# Mutating a minibinder against poly [ADP-ribose] polymerase

The surface that this binder covers on poly [ADP-ribose] polymerase consists mostly of loops, with a stretch of helix and a few strand residues. It offers tyrosines and methionines for packing, exposed backbone for hydrogen bonds, and charged side chains of both signs.

Target sequence: MLLWHGSRLTNFVGILSQGLRIAPPEAPATGYMFGKGVYFADLVSKSAQYCYTDRKNPVGLMLLSEVALGDVYELRKAKYMDKPPEGKHSTKGLGKKIPQESEYVKWRDGIVVPCGKPVSSNVKASELMYNEYIVYNTAQVKMQFLLKVKFHHKR

Starting minibinder, 86 residues: MTEKEIKKLLEETEKVIDDILNVRDVDSEREGDKAIILSFPFNKPSKEQMEALEKYLGDNFKSVTIKIYYRGPIYIYGKLKEVENQ

Predicted complex (target, then binder):
Amino acid sequence: MLLWHGSRLTNFVGILSQGLRIAPPEAPATGYMFGKGVYFADLVSKSAQYCYTDRKNPVGLMLLSEVALGDVYELRKAKYMDKPPEGKHSTKGLGKKIPQESEYVKWRDGIVVPCGKPVSSNVKASELMYNEYIVYNTAQVKMQFLLKVKFHHKR
Amino acid sequence: MTEKEIKKLLEETEKVIDDILNVRDVDSEREGDKAIILSFPFNKPSKEQMEALEKYLGDNFKSVTIKIYYRGPIYIYGKLKEVENQ
Repeated sequence: MLLWHGSRLTNFVGILSQGLRIAPPEAPATGYMFGKGVYFADLVSKSAQYCYTDRKNPVGLMLLSEVALGDVYELRKAKYMDKPPEGKHSTKGLGKKIPQESEYVKWRDGIVVPCGKPVSSNVKASELMYNEYIVYNTAQVKMQFLLKVKFHHKR
Repeated sequence: MTEKEIKKLLEETEKVIDDILNVRDVDSEREGDKAIILSFPFNKPSKEQMEALEKYLGDNFKSVTIKIYYRGPIYIYGKLKEVENQ
């Protein structure tokens, strides 16, 4: 799938020089929803929030990556793990809002691009607002596009 | 709580979060008339910000759980107060 990653502009120096990285061992384990991995979104509006832009600093960078999800481990609430269960290759937190599936497109060689307006997922008992996609091996990620985005903040 | 009361509470809660944390966009969803979920990106609220937030939420919800994740988001899970019986 082609998935979004948003981050602070200052973090992109490291991302562009070293690639997307898994959080270091010294980072607090309890602060991660699904453990120390690389996190992606299927809604640009969700990932855009993590650029942390404002009226004084309205320009951000966003990354669009091909992510090899393999067999997905689906969860409706946060659960820390260092790797997915045996036979699984990624973790997906099931959110309440998803891009409308009927609007998904195929890009090159059948890569699924989740695009479309946010709609209800109808997932019962989800504790998540949005889908969260986590991989625990950076080899599952191929960075494809870097986008320069200017945000228009009303305040 | 009635439908109108829940909508009003959501709007007021989003505004209060913005006033305390200066957050432009707070996402909200409902679980019927029983609970609301709020989510927004925010890093490391100050002690004063957390105290103000906890006071407002404690006064206006039956119970509240706040989850703070490294580099964001913050999730707020609020159980709604029951309608008083006449």

All structures here are computed, so every effect on binding is a prediction rather than a measurement. Each round mutates the incumbent, the best design so far, and is judged against it.

## Round 1: R24K

Predicted binding is much weaker with R24K, in the binder's first strand. Arg24 hydrogen-bonds to target His153 and lies against target Arg155, whereas the lysine variant cannot be placed reliably on the target. Lysine keeps the charge but lacks the flat guanidinium group, which suggests that charge alone is not enough in this design.

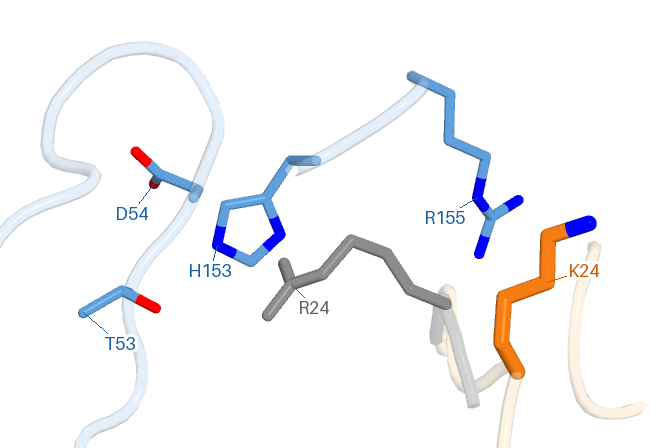
R24K near target Thr53, Asp54, His153 and Arg155, with the old side chain gray, the new one orange and target residues blue. Only one of the repeated predictions is pictured each time, with dashes for its possible hydrogen bonds; a bond that most other predictions lack is treated as absent in the text.

## Round 2: P73E

P73E, in the fourth strand, scores far below the incumbent. Binder Pro73 only grazes target Tyr50, and with glutamate the binding arrangement becomes uncertain. So faint a contact does not explain the loss. The starting design stays.

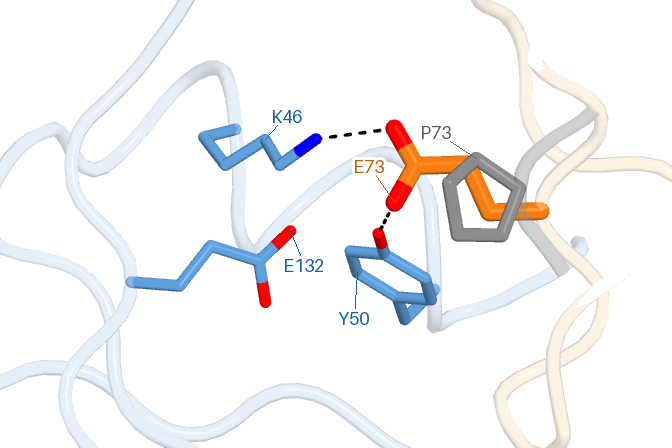
P73E with target Lys46, Tyr50 and Glu132.

## Round 3: R24N

R24N is predicted to be severely damaging. No dependable model of the complex emerges to show what replaces the arginine's contacts with target His153 and Arg155. Asparagine can form hydrogen bonds, but it may lack the reach and broad face that arginine supplies here.

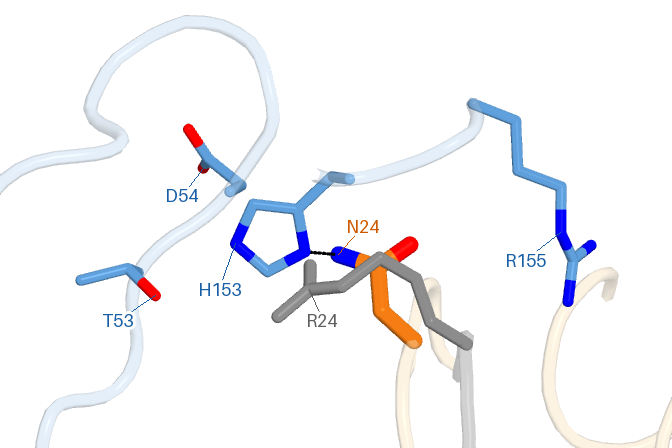
R24N with target Thr53, Asp54, His153 and Arg155.

## Round 4: P73W

P73W is expected to reduce affinity sharply and is discarded. A large aromatic ring replaces the proline that brushes target Tyr50, and the binder's position is again unresolved. Crowding is conceivable, but the contacts do not establish a cause.

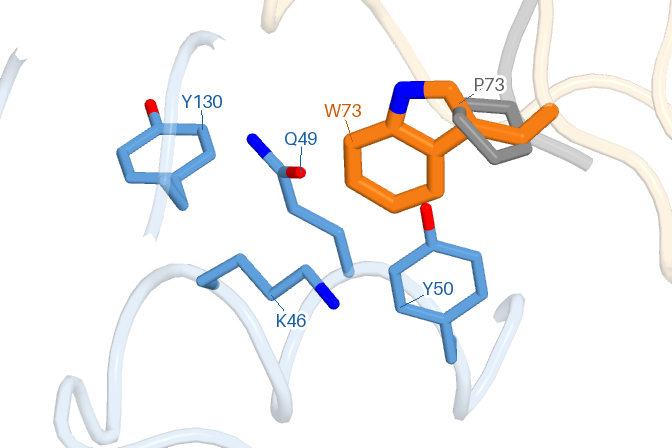
P73W laid onto the incumbent's pose, with target Lys46, Gln49, Tyr50 and Tyr130.

## Round 5: L38A

With L38A, in the second strand, predicted binding is stronger. Leu38 has no consistent contact with the target, but Ala38 packs against target Met129, which binder Ser39 gives up. Binder Arg24 gains packing and hydrogen bonds with target Gln49, while binder Asp27 loses its hydrogen bond to Gln49 and its packing on target Tyr130.

A smaller side chain thus gains a contact, perhaps because the strand settles differently against the target. The L38A design becomes the incumbent.

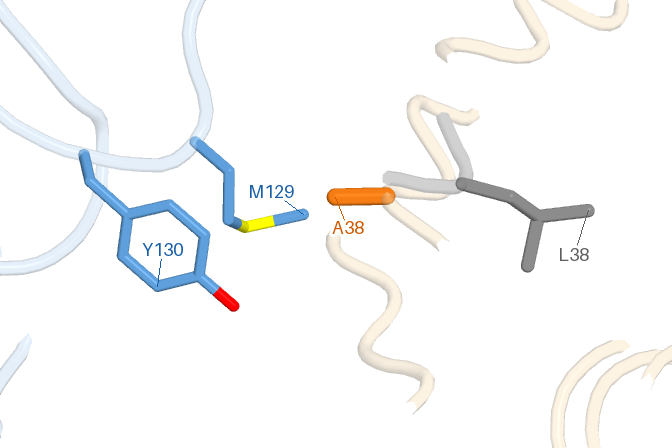
L38A with target Met129 and Tyr130.

## Round 6: A38V+Y75R

A38V+Y75R scores about level with the incumbent. Valine keeps the contact with target Met129. In the fourth strand, Tyr75 packs against target Met33, Leu128 and Met129 and hydrogen-bonds to the Met129 backbone. Arg75 retains only Met33 but adds a salt bridge to target Glu132.

Binder Arg24 also moves from target Gln49 to the backbone of Tyr52 and Thr53, and binder Asp25 bonds to Gln49. Gains and losses may cancel, and neither mutation is kept.

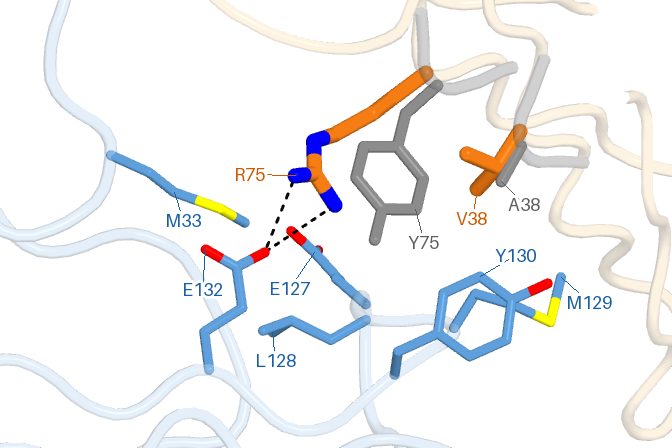
A38V+Y75R with target Met33, Leu128, Met129 and Glu132.

## Round 7: D25K

D25K, a charge reversal in the first strand, is predicted to be tolerated, with no clear gain. Asp25 scarcely reaches target Gln49, whereas the longer lysine rests against it, and binder Asp27 adds packing on target Met129. Glutamine is neutral, which may be why either charge fits. The incumbent is unchanged.

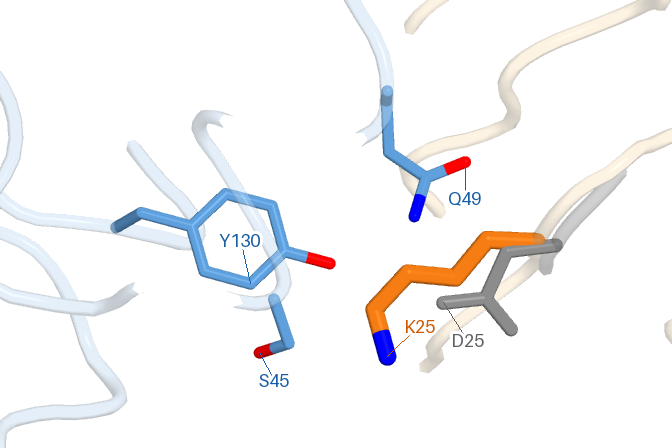
D25K with target Ser45, Gln49 and Tyr130.

## Round 8: D18S

D18S, in the first helix, is inferior by the score. Asp18 forms a salt bridge with target Arg155, while the short, neutral serine finds no lasting partner. Binder Arg24 also loses its hold on target Gln49. New packing by binder Asp27 and Phe40 apparently fails to make up for these losses.

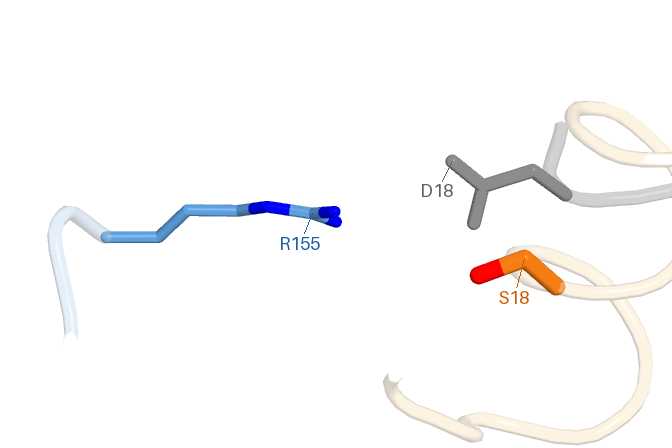
D18S with target Arg155.

## Round 9: K67G

Predicted binding is weaker with K67G, in the third strand. The lysine's salt bridge to target Glu127 disappears, as does the hydrogen bond from binder Asp27 to target Tyr130. Glycine also tends to destabilize strands, so the cost may lie partly in the fold. Lys67 stays.

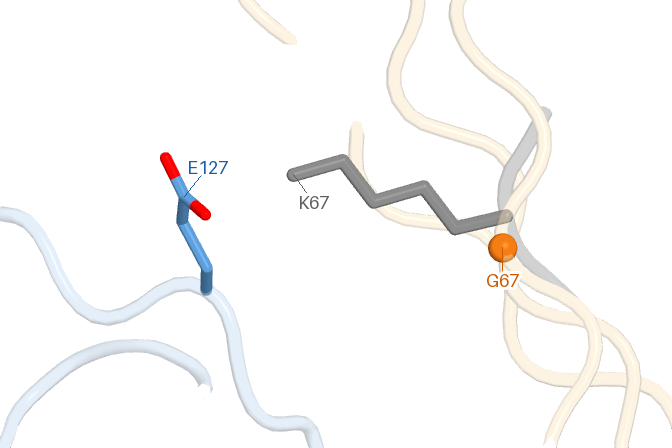
K67G with target Glu127.

## Round 10: Y70L

The loop mutation Y70L leaves expected affinity about the same. Like tyrosine, leucine packs against target Gly31 and Tyr32 and makes a backbone-to-backbone hydrogen bond with Gly31, so the aromatic ring seems dispensable. Elsewhere, binder Arg24 gains contact with target His153, and binder Tyr75 loses target Met33. The mutation is not carried forward.

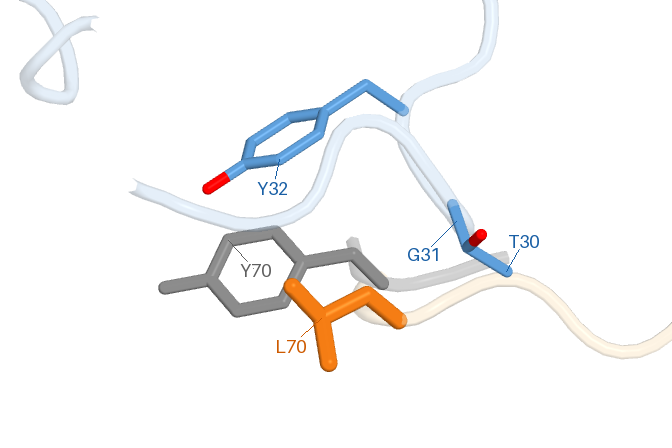
Y70L with target Thr30, Gly31 and Tyr32.

## Round 11: R24H+F40Q

R24H+F40Q is predicted to be tolerated, roughly matching the incumbent without replacing it. Arg24 engages target Gln49 and Tyr52, whereas His24 bonds to the backbone of target His152 and packs against Lys154. In the second strand, Gln40 preserves the phenylalanine's contacts with target Gln49 and Tyr130 and adds Lys46.

Binder Asp19 takes over the salt bridge to target Arg155 from Asp18, and binder Glu29 loses target Lys97. Arginine at position 24 is therefore replaceable in this setting, possibly because the polar contacts reorganize.

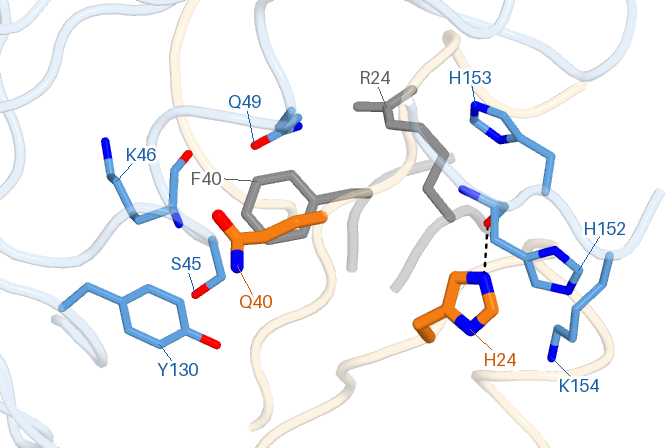
R24H+F40Q with target Lys46, Gln49, Tyr130, His152 and Lys154.

## Round 12: P73E

P73E, now made alongside Ala38, scores above the incumbent and is kept. Where proline hardly meets target Tyr50, glutamate packs against it and forms a hydrogen bond. Glu73 lies near the like charge of target Glu132, but binder Arg71 gains a salt bridge to that residue, perhaps easing the repulsion, and packs against target Tyr39. Arg71 loses its bond to the target Gly6 backbone.

The same mutation scores far below its parent in round 2, and the two parents differ only by L38A. A mutation's predicted effect can reverse with its background.

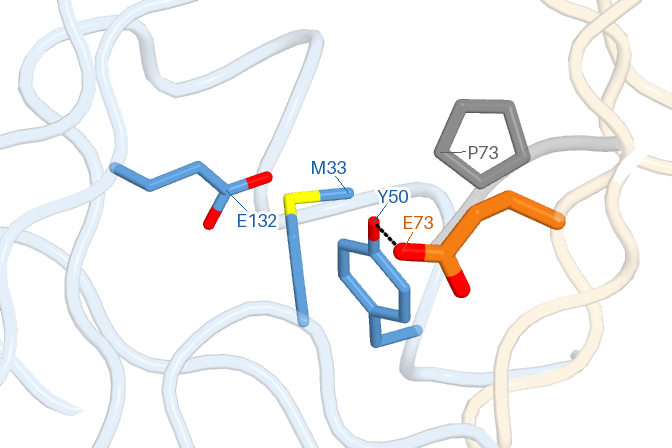
P73E with target Met33, Tyr50 and Glu132.

## Round 13: D25K+Y77H

D25K+Y77H is expected to enhance affinity, and both mutations join the incumbent. Lys25 packs against target Gln49, which aspartate only skims. In the fourth strand, His77 preserves the tyrosine's packing on target Glu127 and the hydrogen bond to its backbone. The backbone of binder Val23 gains a bond to target Arg155, while binder Asp27 loses packing on target Lys97.

D25K alone is neutral in round 7, but that design lacks Glu73 and Y77H is untested alone, so the credit belongs to the pair.

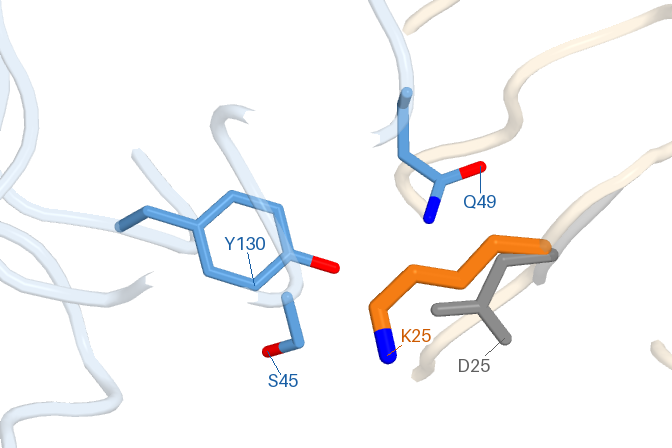
D25K with target Ser45, Gln49 and Tyr130.

## Round 14: Y69P

Y69P, in the third strand, is predicted to be highly damaging. Tyr69 lies against target Met33 and Ala78, while proline reaches only Met33. Binder Tyr75 loses Met33 and binder Val23 loses target Arg155, although binder Lys67 regains a salt bridge to target Glu127 that the incumbent lacks. Proline has no backbone NH and probably distorts the strand as well as offering less surface.

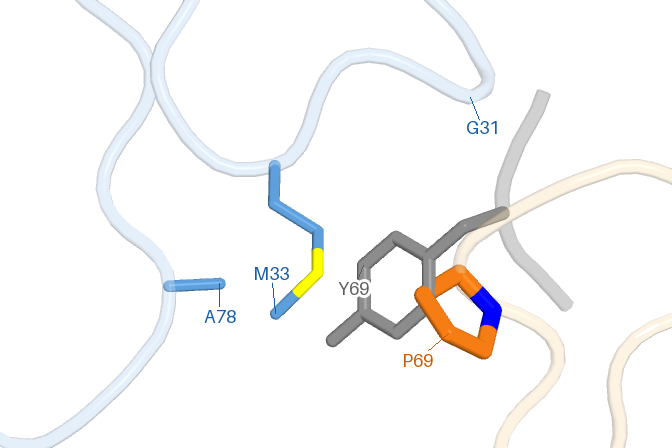
Y69P with target Gly31, Met33 and Ala78.

## Round 15: D18E

D18E is far inferior by the score, even though glutamate keeps the salt bridge to target Arg155. Binder Arg24 loses its packing on target Gln49 and Tyr52 and its bond to the Gln49 backbone, while binder Phe42 gains contact with Tyr52. Both replacements of Asp18 disturb Arg24, which suggests that an acid of this particular length helps position the neighboring contacts.

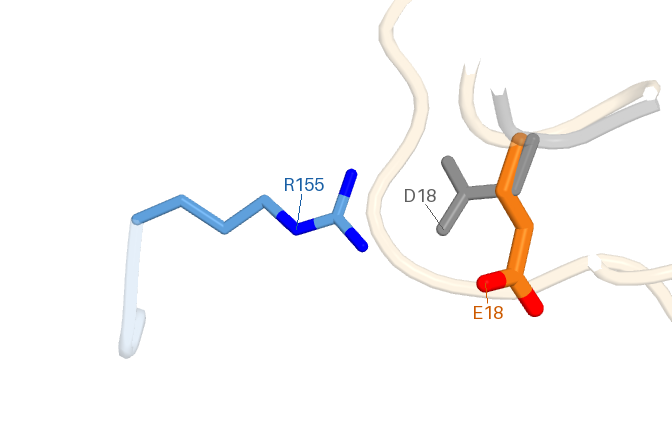
D18E with target Arg155.

## Round 16: E29D

Predicted binding is much weaker with E29D, in the first strand, and the incumbent stands. Glu29 forms a salt bridge with target Lys97 and packs against Lys96, Lys97 and Met129. The aspartate variant has no trustworthy placement. One methylene shorter, it may be unable to combine charge pairing with packing.

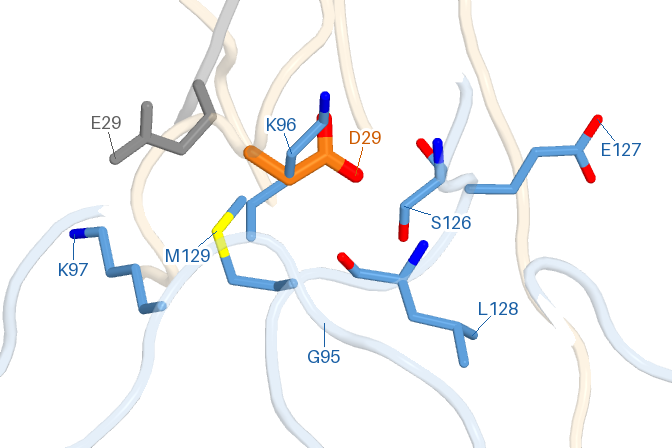
E29D laid onto the incumbent's pose, with target Lys96, Lys97 and Met129.

## The resulting design: D25K+L38A+P73E+Y77H

The best design carries D25K+L38A+P73E+Y77H. It scores far above the starting design, and its interface is modeled with confidence.

Final sequence: MTEKEIKKLLEETEKVIDDILNVRKVDSEREGDKAIIASFPFNKPSKEQMEALEKYLGDNFKSVTIKIYYRGEIYIHGKLKEVENQ

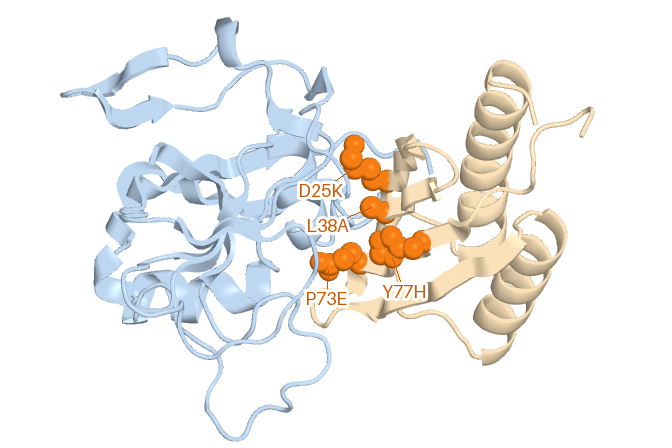
The whole final complex, with the target pale blue, the binder pale orange and the mutated side chains as orange spheres.

## What this target wants from a binder

The predictions favor acidic binder residues facing the target's basic ones: Asp18 at Arg155, Asp27 and Glu29 at Lys97, and Glu31 at Lys96. Length appears to matter as well as charge, with aspartate preferred at 18 and glutamate at 29.

They also favor a small residue at binder position 38 against target Met129, with binder Tyr69 and Tyr75 covering target Met33. Along the target's helix, binder Arg24, Lys25 and Phe40 meet Gln49, and Glu73 bonds to Tyr50 once Ala38 is present. Binder positions 70 and 77 bond to target backbone and allow some variety: tyrosine or leucine at 70, and histidine at 77 when paired with Lys25.

The predictions argue against glycine at 67, proline at 69 and, at least in the starting background, lysine or asparagine at 24 and tryptophan at 73. Such verdicts are worth retesting whenever another mutation rearranges the interface.